# Nanobody mutations at the surface of a helix-turn-helix regulator

Target, a helix-turn-helix transcriptional regulator from Bacillota: MKPRTWLKDYRSHFNYTQNDMAELLGIAVTTYASYEQGHRTPKVSSAKRYAQKMNINWSYFFTDDVRISYHNNKKEVTA

Starting binder, a 124-residue nanobody (VHH): QVQLVESGGGLVQAGGSLTLSCVASGRTDSLNAMGWFRQAPGKEREFVAAIVLIISKTNYADSVKGRFTISRDDAKNTVYLQMNSLKPEETAVYYCAASKPPTLSPPSDEYDYWGQGTQVTVSS

Modelled complex:
Amino acid sequence: MKPRTWLKDYRSHFNYTQNDMAELLGIAVTTYASYEQGHRTPKVSSAKRYAQKMNINWSYFFTDDVRISYHNNKKEVTA
Amino acid sequence: QVQLVESGGGLVQAGGSLTLSCVASGRTDSLNAMGWFRQAPGKEREFVAAIVLIISKTNYADSVKGRFTISRDDAKNTVYLQMNSLKPEETAVYYCAASKPPTLSPPSDEYDYWGQGTQVTVSS
């Protein structure tokens, strides 16, 4: 299982803990951690809700090797 | 298609208090953070405070910590800035800002929408 490093990059940019991410997404911290570690994948409907709250493309949850970086405080995404 | 309208500005004596309000309207369901900036004449716009609308996280500029409080109304698209122990150097136009991402970051380019501002004047 491949970790979703883009999730860690995202929350690090906003200075969020995993607990903060879980609260933002309305899920248990263990569930969020499993998404970040790549052990679980959310359903499409859930991913769309999460992506709206995060202001990202929901497809990132289903795309290998997504990278998010910020340059001059602007988001850059590679996949 | 978000509009932000500030209110509550005015003239106050040093050591006094004011509460600013910012009402968001339009497609506000995409907003995840709101904040306050200020700009004194001849100076750059500076960060004052921000709040993530869904979770209990706030950030304050060091210069206002302990004196200013940002809060939100759960039932409305409104944030407040309670300003206590005001100093003359805090005279500025205060701007409401909002962002789609849940940012607490000070840089202004992380905020997508801006109000027209409300004047706060602190007399000595």
């Amino acid at each position: 299982m491949k970790p979703r490093t883009w999730l860690k990059d995202y929350r690090s940019h906003f200075n969020y803990t995993q607990n903060d991410m879980a609260e933002l997404l309305g899920i248990a911290v263990t569930t969020y951690a499993s998404y970040e570690q790549g052990h679980r994948t959310p359903k499409v409907s859930s991913a769309k809700r999460y992506a709206q709250k995060m202001n990202i493309n929901w497809s990132y949850f289903f795309t290998d090797d997504v990278r998010i970086s910020y340059h001059n405080n602007k988001k850059e995404v590679t996949a | 298609q978000v509009q932000l309208v500030e209110s509550g500005g005015g003239l106050v004596q040093a050591g006094g208090s004011l509460t600013l309000s910012c009402v968001a309207s339009g497609r506000t369901d995409s907003l995840n953070a709101m904040g306050w900036f200020r700009q004194a004449p001849g100076k750059e716009r500076e960060f004052v405070a921000a709040i993530v609308l869904i979770i209990s996280k706030t950030n304050y500029a060091d210069s206002v910590k302990g004196r200013f409080t940002i809060s939100r109304d759960d039932a409305k698209n409104t944030v407040y800035l309670q300003m206590n122990s005001l100093k003359p150097e805090e005279t500025a136009v205060y701007y409401c800002a909002a962002s789609k991402p849940p940012t607490l970051s000070p840089p202004s380019d992380e905020y997508d929408y801006w109000g027209q501002g409300t004047q706060v004047t602190v007399s000595s």

The site on the target includes helical residues Tyr10, His13, Phe14, Asp20, Glu23, Leu24, Gln52 to Met54 and Asn72, plus loop residues Asn15, Tyr16, Asn55, Ile56 and Ile68 to Tyr70. Numbering runs sequentially along each chain, without an antibody scheme.

All structures and binding effects here are computed, not measured. Each mutant is built on, and compared with, the baseline, meaning the best design so far.

## CDR2 and CDR3 side chains

Compared with the baseline, the binder carrying p.Lys57Leu shows a predicted loss of affinity. In CDR2, Lys57 lies against target Tyr16 and forms a salt bridge with target Asp20. Leucine cannot pair with that carboxylate, which may explain the loss, although the mutant has no reliable pose to inspect. The lysine stays.

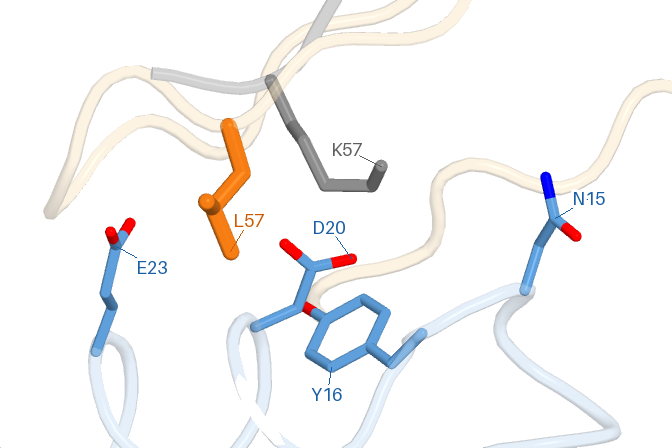
The p.Lys57Leu mutation beside target Tyr16 and Asp20, with the old side chain gray, the new one orange and target residues blue. Each close-up shows one of several predicted models, with close polar atoms joined by dashes; the discussion ignores those that don't recur across predictions.

For p.Pro101Leu, the computed call is little difference. This CDR3 proline rests on target Phe14 and Asn55. Leucine keeps the position nonpolar, but the mutant's placement is too uncertain to show what it touches, and it is not adopted.

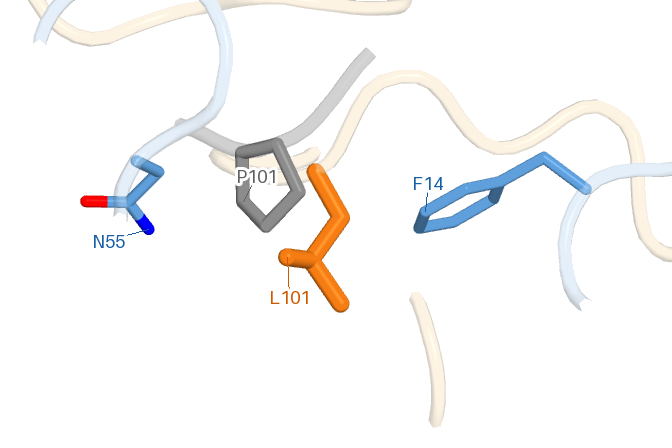
The p.Pro101Leu mutation with target Phe14 and Asn55.

The predicted effect of p.Leu104Thr on binding is favorable. Neither the old nor the new CDR3 side chain holds a steady contact with the target. Elsewhere, binder Lys57 stops packing against target Asp20 but keeps the salt bridge. The contacts do not explain the gain. Thr104 enters the baseline.

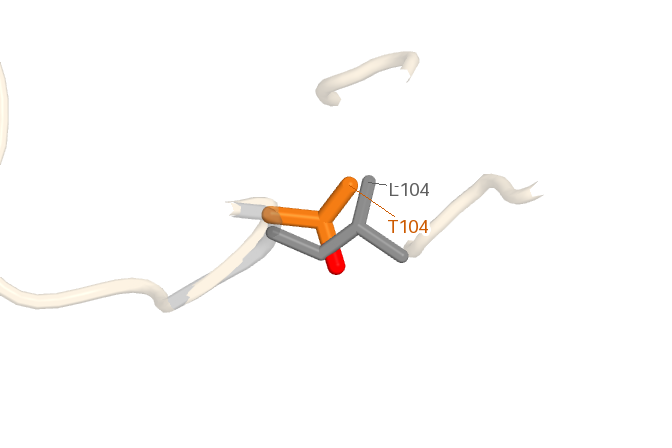
The p.Leu104Thr mutation, with no target residue near enough to draw.

In this binder, p.Asp109Ser is expected to leave binding about the same. The CDR3 aspartate hydrogen-bonds to target Asn73, while serine only grazes target Asn72 and Asn73. That bond therefore seems to contribute little. The baseline keeps Asp109.

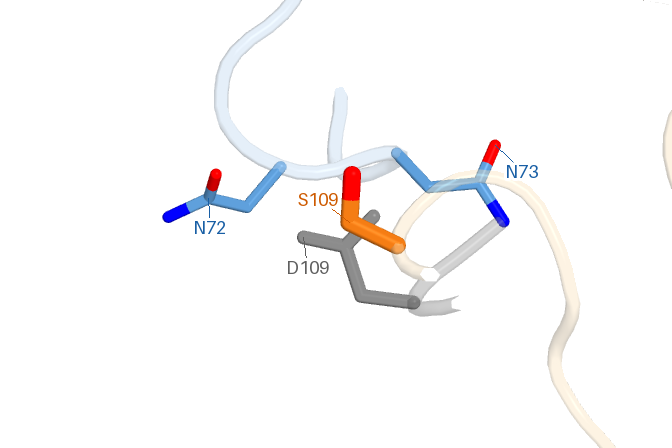
The p.Asp109Ser mutation near target Asn72 and Asn73.

## The surface around target Tyr10 and Phe14

Relative to the baseline, the mutant combining p.Asn32Gln, p.Lys57Asn and p.Pro102Thr shows a large predicted loss of affinity. In CDR1, Asn32 hydrogen-bonds to the backbone of target Gln52 and Lys53, and CDR2 Lys57 supplies the salt bridge. In CDR3, Pro102 sits against target Tyr10, Tyr16, Leu24 and Met54, with a backbone hydrogen bond to Tyr16. The mutant cannot be placed reliably, and no single mutation can be blamed. All are dropped.

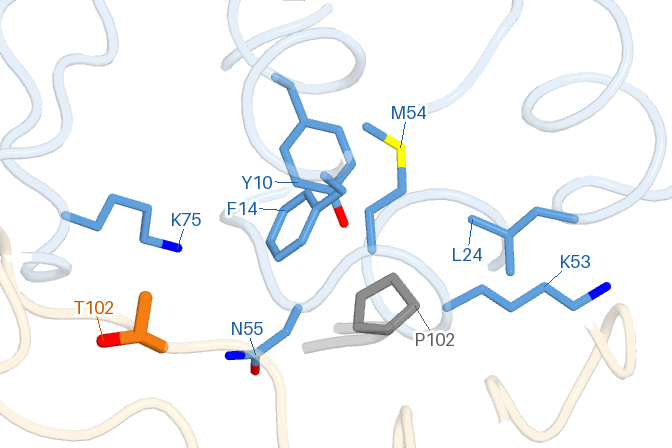
The p.Pro102Thr mutation near target Tyr10, Phe14, Leu24 and Met54, with the mutant laid onto the earlier design's pose.

For p.Pro102Val alone, the computed call is far worse. Again no dependable pose emerges. Valine is hydrophobic and close to proline in size, so a nonpolar side chain is apparently not enough. The ring probably both fits the target's hydrophobic patch and holds the backbone in position to bond with target Tyr16. Pro102 remains.

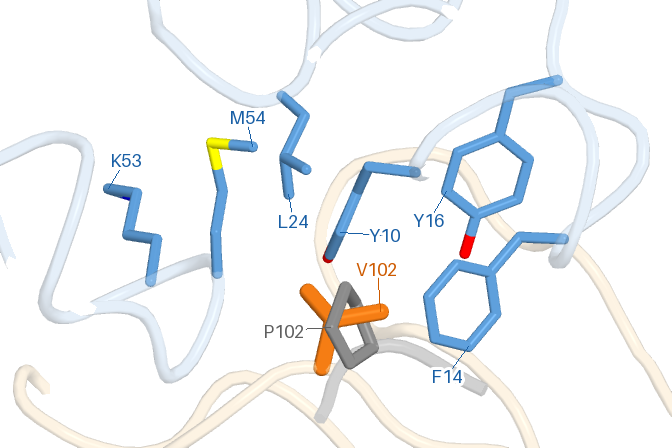
The p.Pro102Val mutation among target Tyr10, Phe14, Tyr16, Leu24 and Met54.

The modelled effect of p.Pro101Trp on binding is strongly favorable. Proline reaches only target Phe14 and Asn55. Tryptophan keeps both, extends to target Tyr10, Ile68 and Tyr70, and hydrogen-bonds to the Tyr70 backbone. Its broad indole ring plausibly covers aromatic and aliphatic surface that proline leaves unused.

Elsewhere, binder Asp109 gains packing on target His71, while binder Asp29 loses a backbone hydrogen bond to target Gln52 and binder Glu110 loses packing on target Asn73. Trp101 joins the baseline.

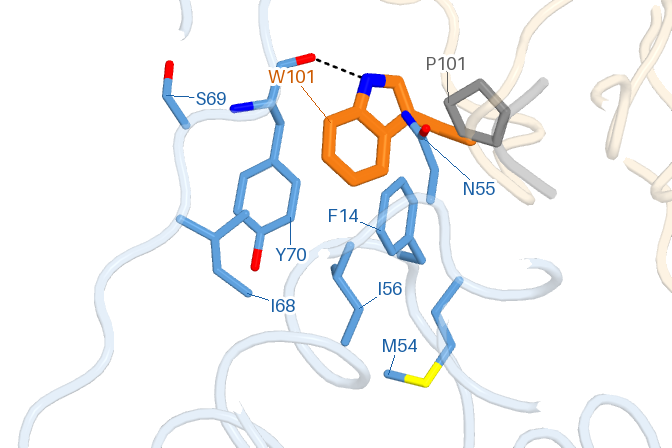
The p.Pro101Trp mutation with target Phe14, Asn55, Ile68 and Tyr70.

## CDR2 beside target Tyr16 and Leu24

In this binder, p.Ile55Asn is predicted to reduce binding sharply. The CDR2 isoleucine packs against target Tyr16, Glu23 and Leu24, whereas asparagine retains only Tyr16, and the pose shifts. Binder Ile54 picks up target Tyr16 and Glu23, and binder Lys100 gains a backbone hydrogen bond to target Asn55. However, binder Asn32 and Ile54 both leave target Lys53, and Asn32 loses its bond to target Gln52. A polar amide seems a poor replacement for this hydrophobic anchor, so Ile55 stays.

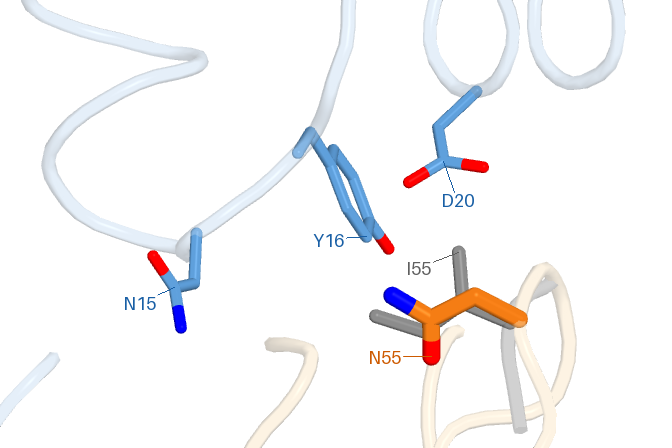
The p.Ile55Asn mutation near target Asn15, Tyr16 and Asp20, with the old binder laid onto the new pose.

Against the baseline, the binder carrying p.Val52Gly, p.Ile55Lys and p.Asp109Leu shows a large computed drop in affinity. Glycine gives up the CDR2 valine's faint contact with target Tyr16 and Leu24. Lysine trades the isoleucine's packing for a salt bridge to target Asp20, and leucine loses the aspartate's hydrogen bond to target His71.

Binder Trp101 and Pro102 gain some packing, but the same contacts with target Gln52 and Lys53 disappear. This fits a need for hydrophobic packing at binder position 55, though the mutations cannot be separated. None is kept.

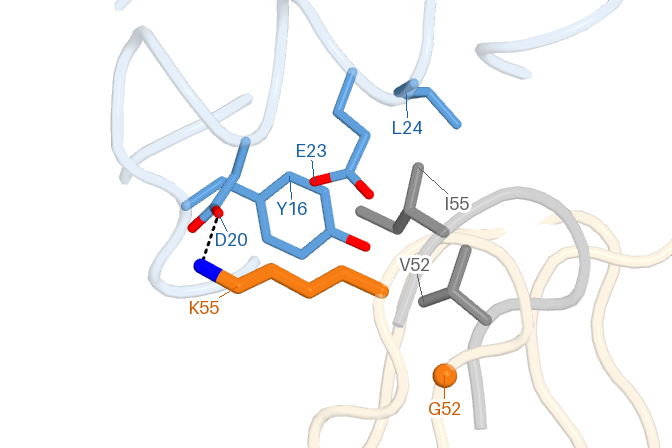
The p.Ile55Lys and p.Val52Gly mutations with target Tyr16, Asp20, Glu23 and Leu24.

## Along CDR3

For p.Ser105Asn, p.Pro107Leu and p.Asp109Glu together, the predicted call is better. Serine only brushes target His13, while the longer asparagine hydrogen-bonds to its backbone. Binder position 107 has no steady contact before or after. At binder position 109, packing and a hydrogen bond on target His71 give way to a backbone hydrogen bond with target Asn72. The new polar contacts may help, but credit belongs to the set, and all three pass into the baseline.

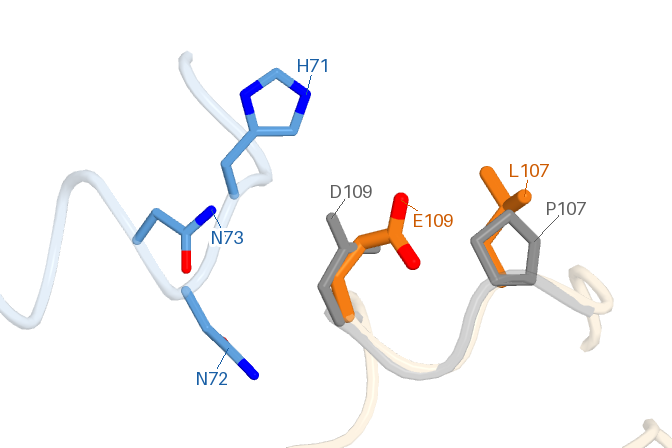
The p.Asp109Glu and p.Pro107Leu mutations near target His71, Asn72 and Asn73.

The combined effect of p.Pro102Leu, p.Thr103Val and p.Asp112Gly is computed as strongly unfavorable. In the baseline, Pro102 occupies its hydrophobic patch, Thr103 leans on target Phe14, and Asp112 hardly reaches target Asn72. The mutant yields no trustworthy pose and is discarded. Given the earlier valine result, losing the proline could be sufficient, but the other mutations may contribute.

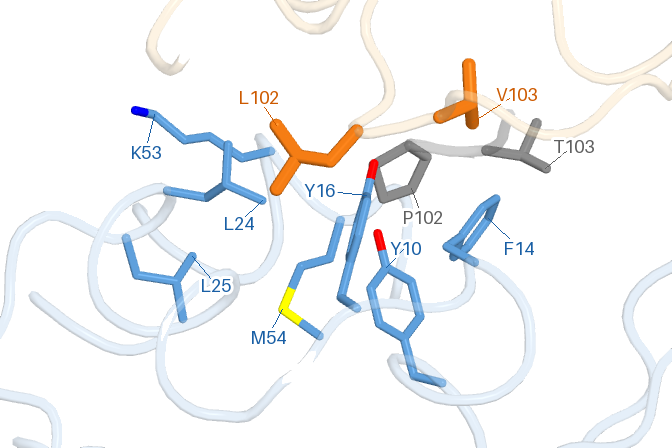
The p.Pro102Leu and p.Thr103Val mutations with target Tyr10, Phe14, Tyr16, Leu24 and Met54.

## CDR2 near target Glu23, and CDR3 near target Asn55

On the updated baseline, p.Ile55Asn is predicted to weaken binding greatly. Asparagine again keeps target Tyr16 but loses target Glu23 and Leu24. Binder Trp101 gains target Lys75, and binder Glu109 loses its bond to target Asn72. Because the same local packing disappears in both backgrounds, it is the likely cause. Ile55 is retained.

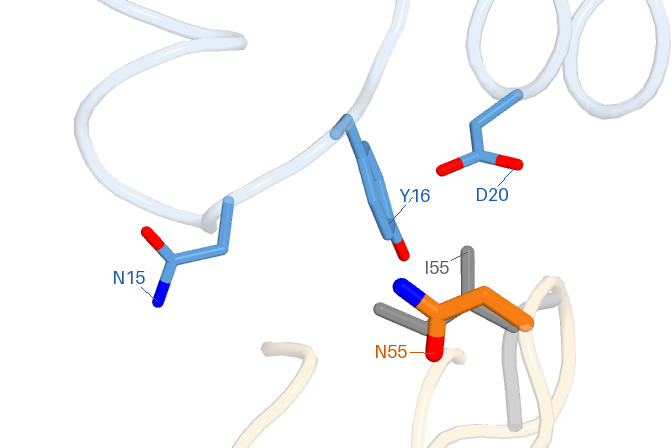
The p.Ile55Asn mutation beside target Asn15, Tyr16 and Asp20, with the old binder superposed on the new pose.

Compared with the baseline, the binder carrying p.Ser56Glu shows essentially no change in predicted affinity. The CDR2 serine just skims target Glu23, and glutamate makes no steady contact, so the like charges may simply stay apart. Binder Glu109 loses its bond to target Asn72 at no evident cost. Ser56 stays.

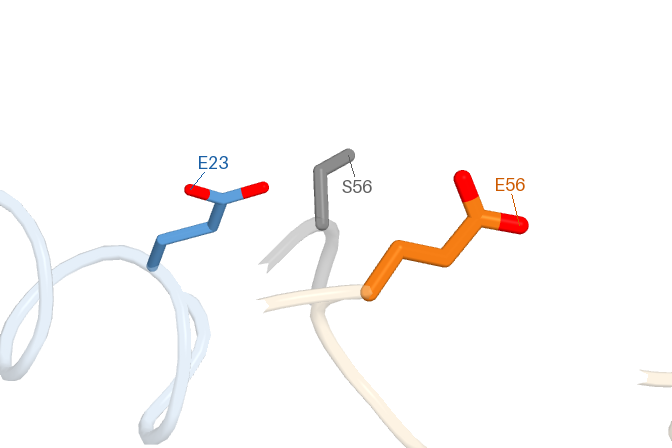
The p.Ser56Glu mutation near target Glu23.

For p.Trp101Leu, the modelled call is much worse. Leucine holds on to target Phe14 but gives up target Tyr10, Asn55, Ile68 and Tyr70. Binder Asn32 and Ile54 also lose their contacts around target Lys53. Leucine was earlier about equal to proline here, so the advantage seems to come from tryptophan's large, flat ring rather than hydrophobicity alone. Trp101 is kept.

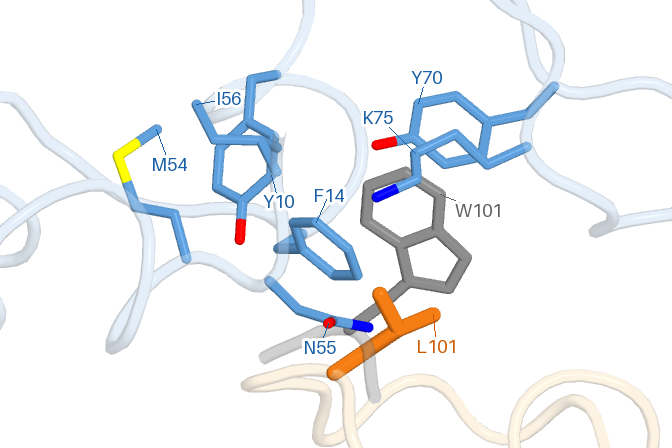
The p.Trp101Leu mutation with target Tyr10, Phe14, Asn55 and Tyr70.

The predicted effect of p.Ser56Tyr on binding is roughly null. Despite its size, tyrosine touches target Glu23 as lightly as serine does. Together with the glutamate result, this suggests a tolerant position at the rim of the interface. The baseline is unchanged.

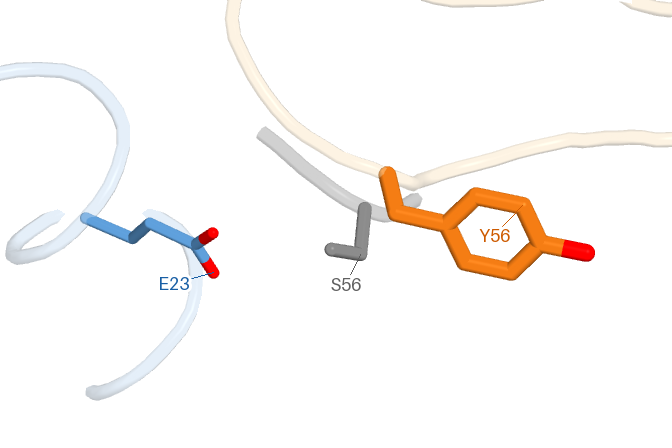
The p.Ser56Tyr mutation next to target Glu23.

In this binder, p.Lys100His is not expected to alter binding appreciably. Both CDR3 side chains lie against target Asn55, so that contact apparently does not need lysine's full charge. The bond from binder Glu109 to target Asn72 again drops out. The mutation is not taken forward.

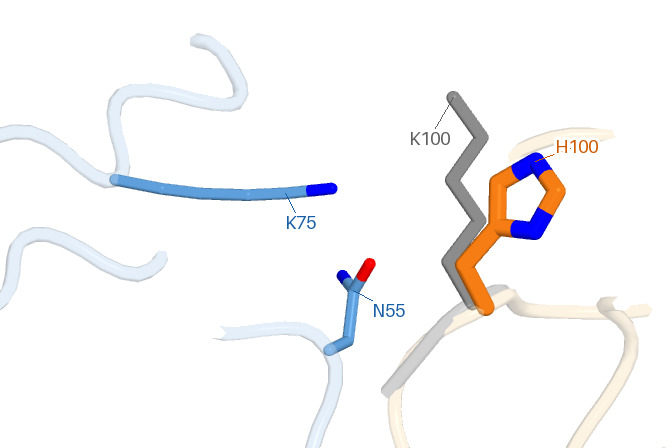
The p.Lys100His mutation with target Asn55 and Lys75.

## CDR1 at target Gln52 and Lys53

Relative to the baseline, the binder carrying p.Asn32Ser shows about the same computed affinity. The shorter serine loses the hydrogen bonds to the target's Gln52 and Lys53 backbone and only grazes Lys53. Binder Ile54, Pro102 and Glu109 also lose contact with target Lys53, Met54 and Asn72, respectively. The contacts do not explain this tolerance, but it cautions against blaming earlier losses on the Asn32 bonds. Asn32 remains.

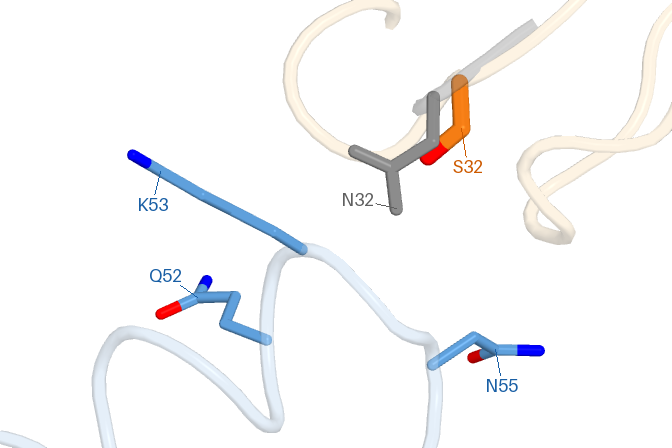
The p.Asn32Ser mutation near target Gln52, Lys53 and Asn55.

## The whole interface

The best design carries p.Pro101Trp, p.Leu104Thr, p.Ser105Asn, p.Pro107Leu and p.Asp109Glu, all in CDR3. It is predicted to bind far better than the starting nanobody, and its interface is modelled with confidence.

Final sequence: QVQLVESGGGLVQAGGSLTLSCVASGRTDSLNAMGWFRQAPGKEREFVAAIVLIISKTNYADSVKGRFTISRDDAKNTVYLQMNSLKPEETAVYYCAASKWPTTNPLSEEYDYWGQGTQVTVSS

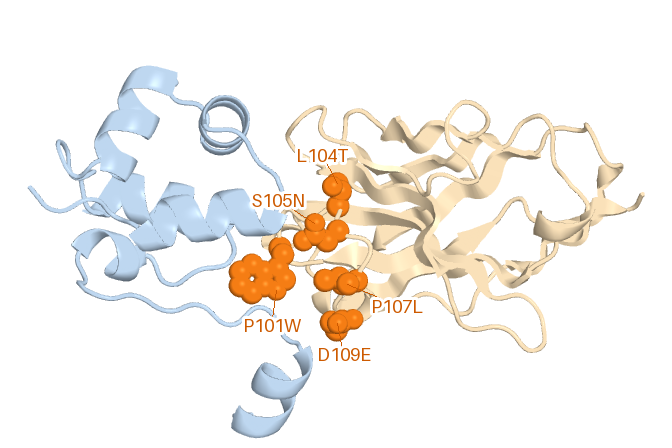
The whole final complex, with the target pale blue, the binder pale orange and side chains that differ from the start as orange spheres.

The predictions favor a binder built around three largely nonpolar contacts. Binder position 101 wants a broad aromatic side chain, with tryptophan spanning target Tyr10, Phe14, Asn55, Ile68 and Tyr70. Position 102 wants proline against target Tyr10, Leu24 and Met54, with its backbone bonded to target Tyr16. Position 55 wants a hydrophobic residue such as isoleucine against target Tyr16, Glu23 and Leu24.

Around this core, the models favor binder Lys57 paired with target Asp20. They also favor Thr104, for no clear structural reason, and Asn105, Leu107 and Glu109 as a group, which bonds to target His13 and Asn72. Binder positions 32, 56 and 100 accept the single substitutions tried, as does 109, with little predicted change.

The changes to avoid in the binder, by these predictions, are shrinking Trp101, replacing Pro102 even with another hydrophobic residue, making position 55 polar, and trading the charge of Lys57 for a nonpolar side chain.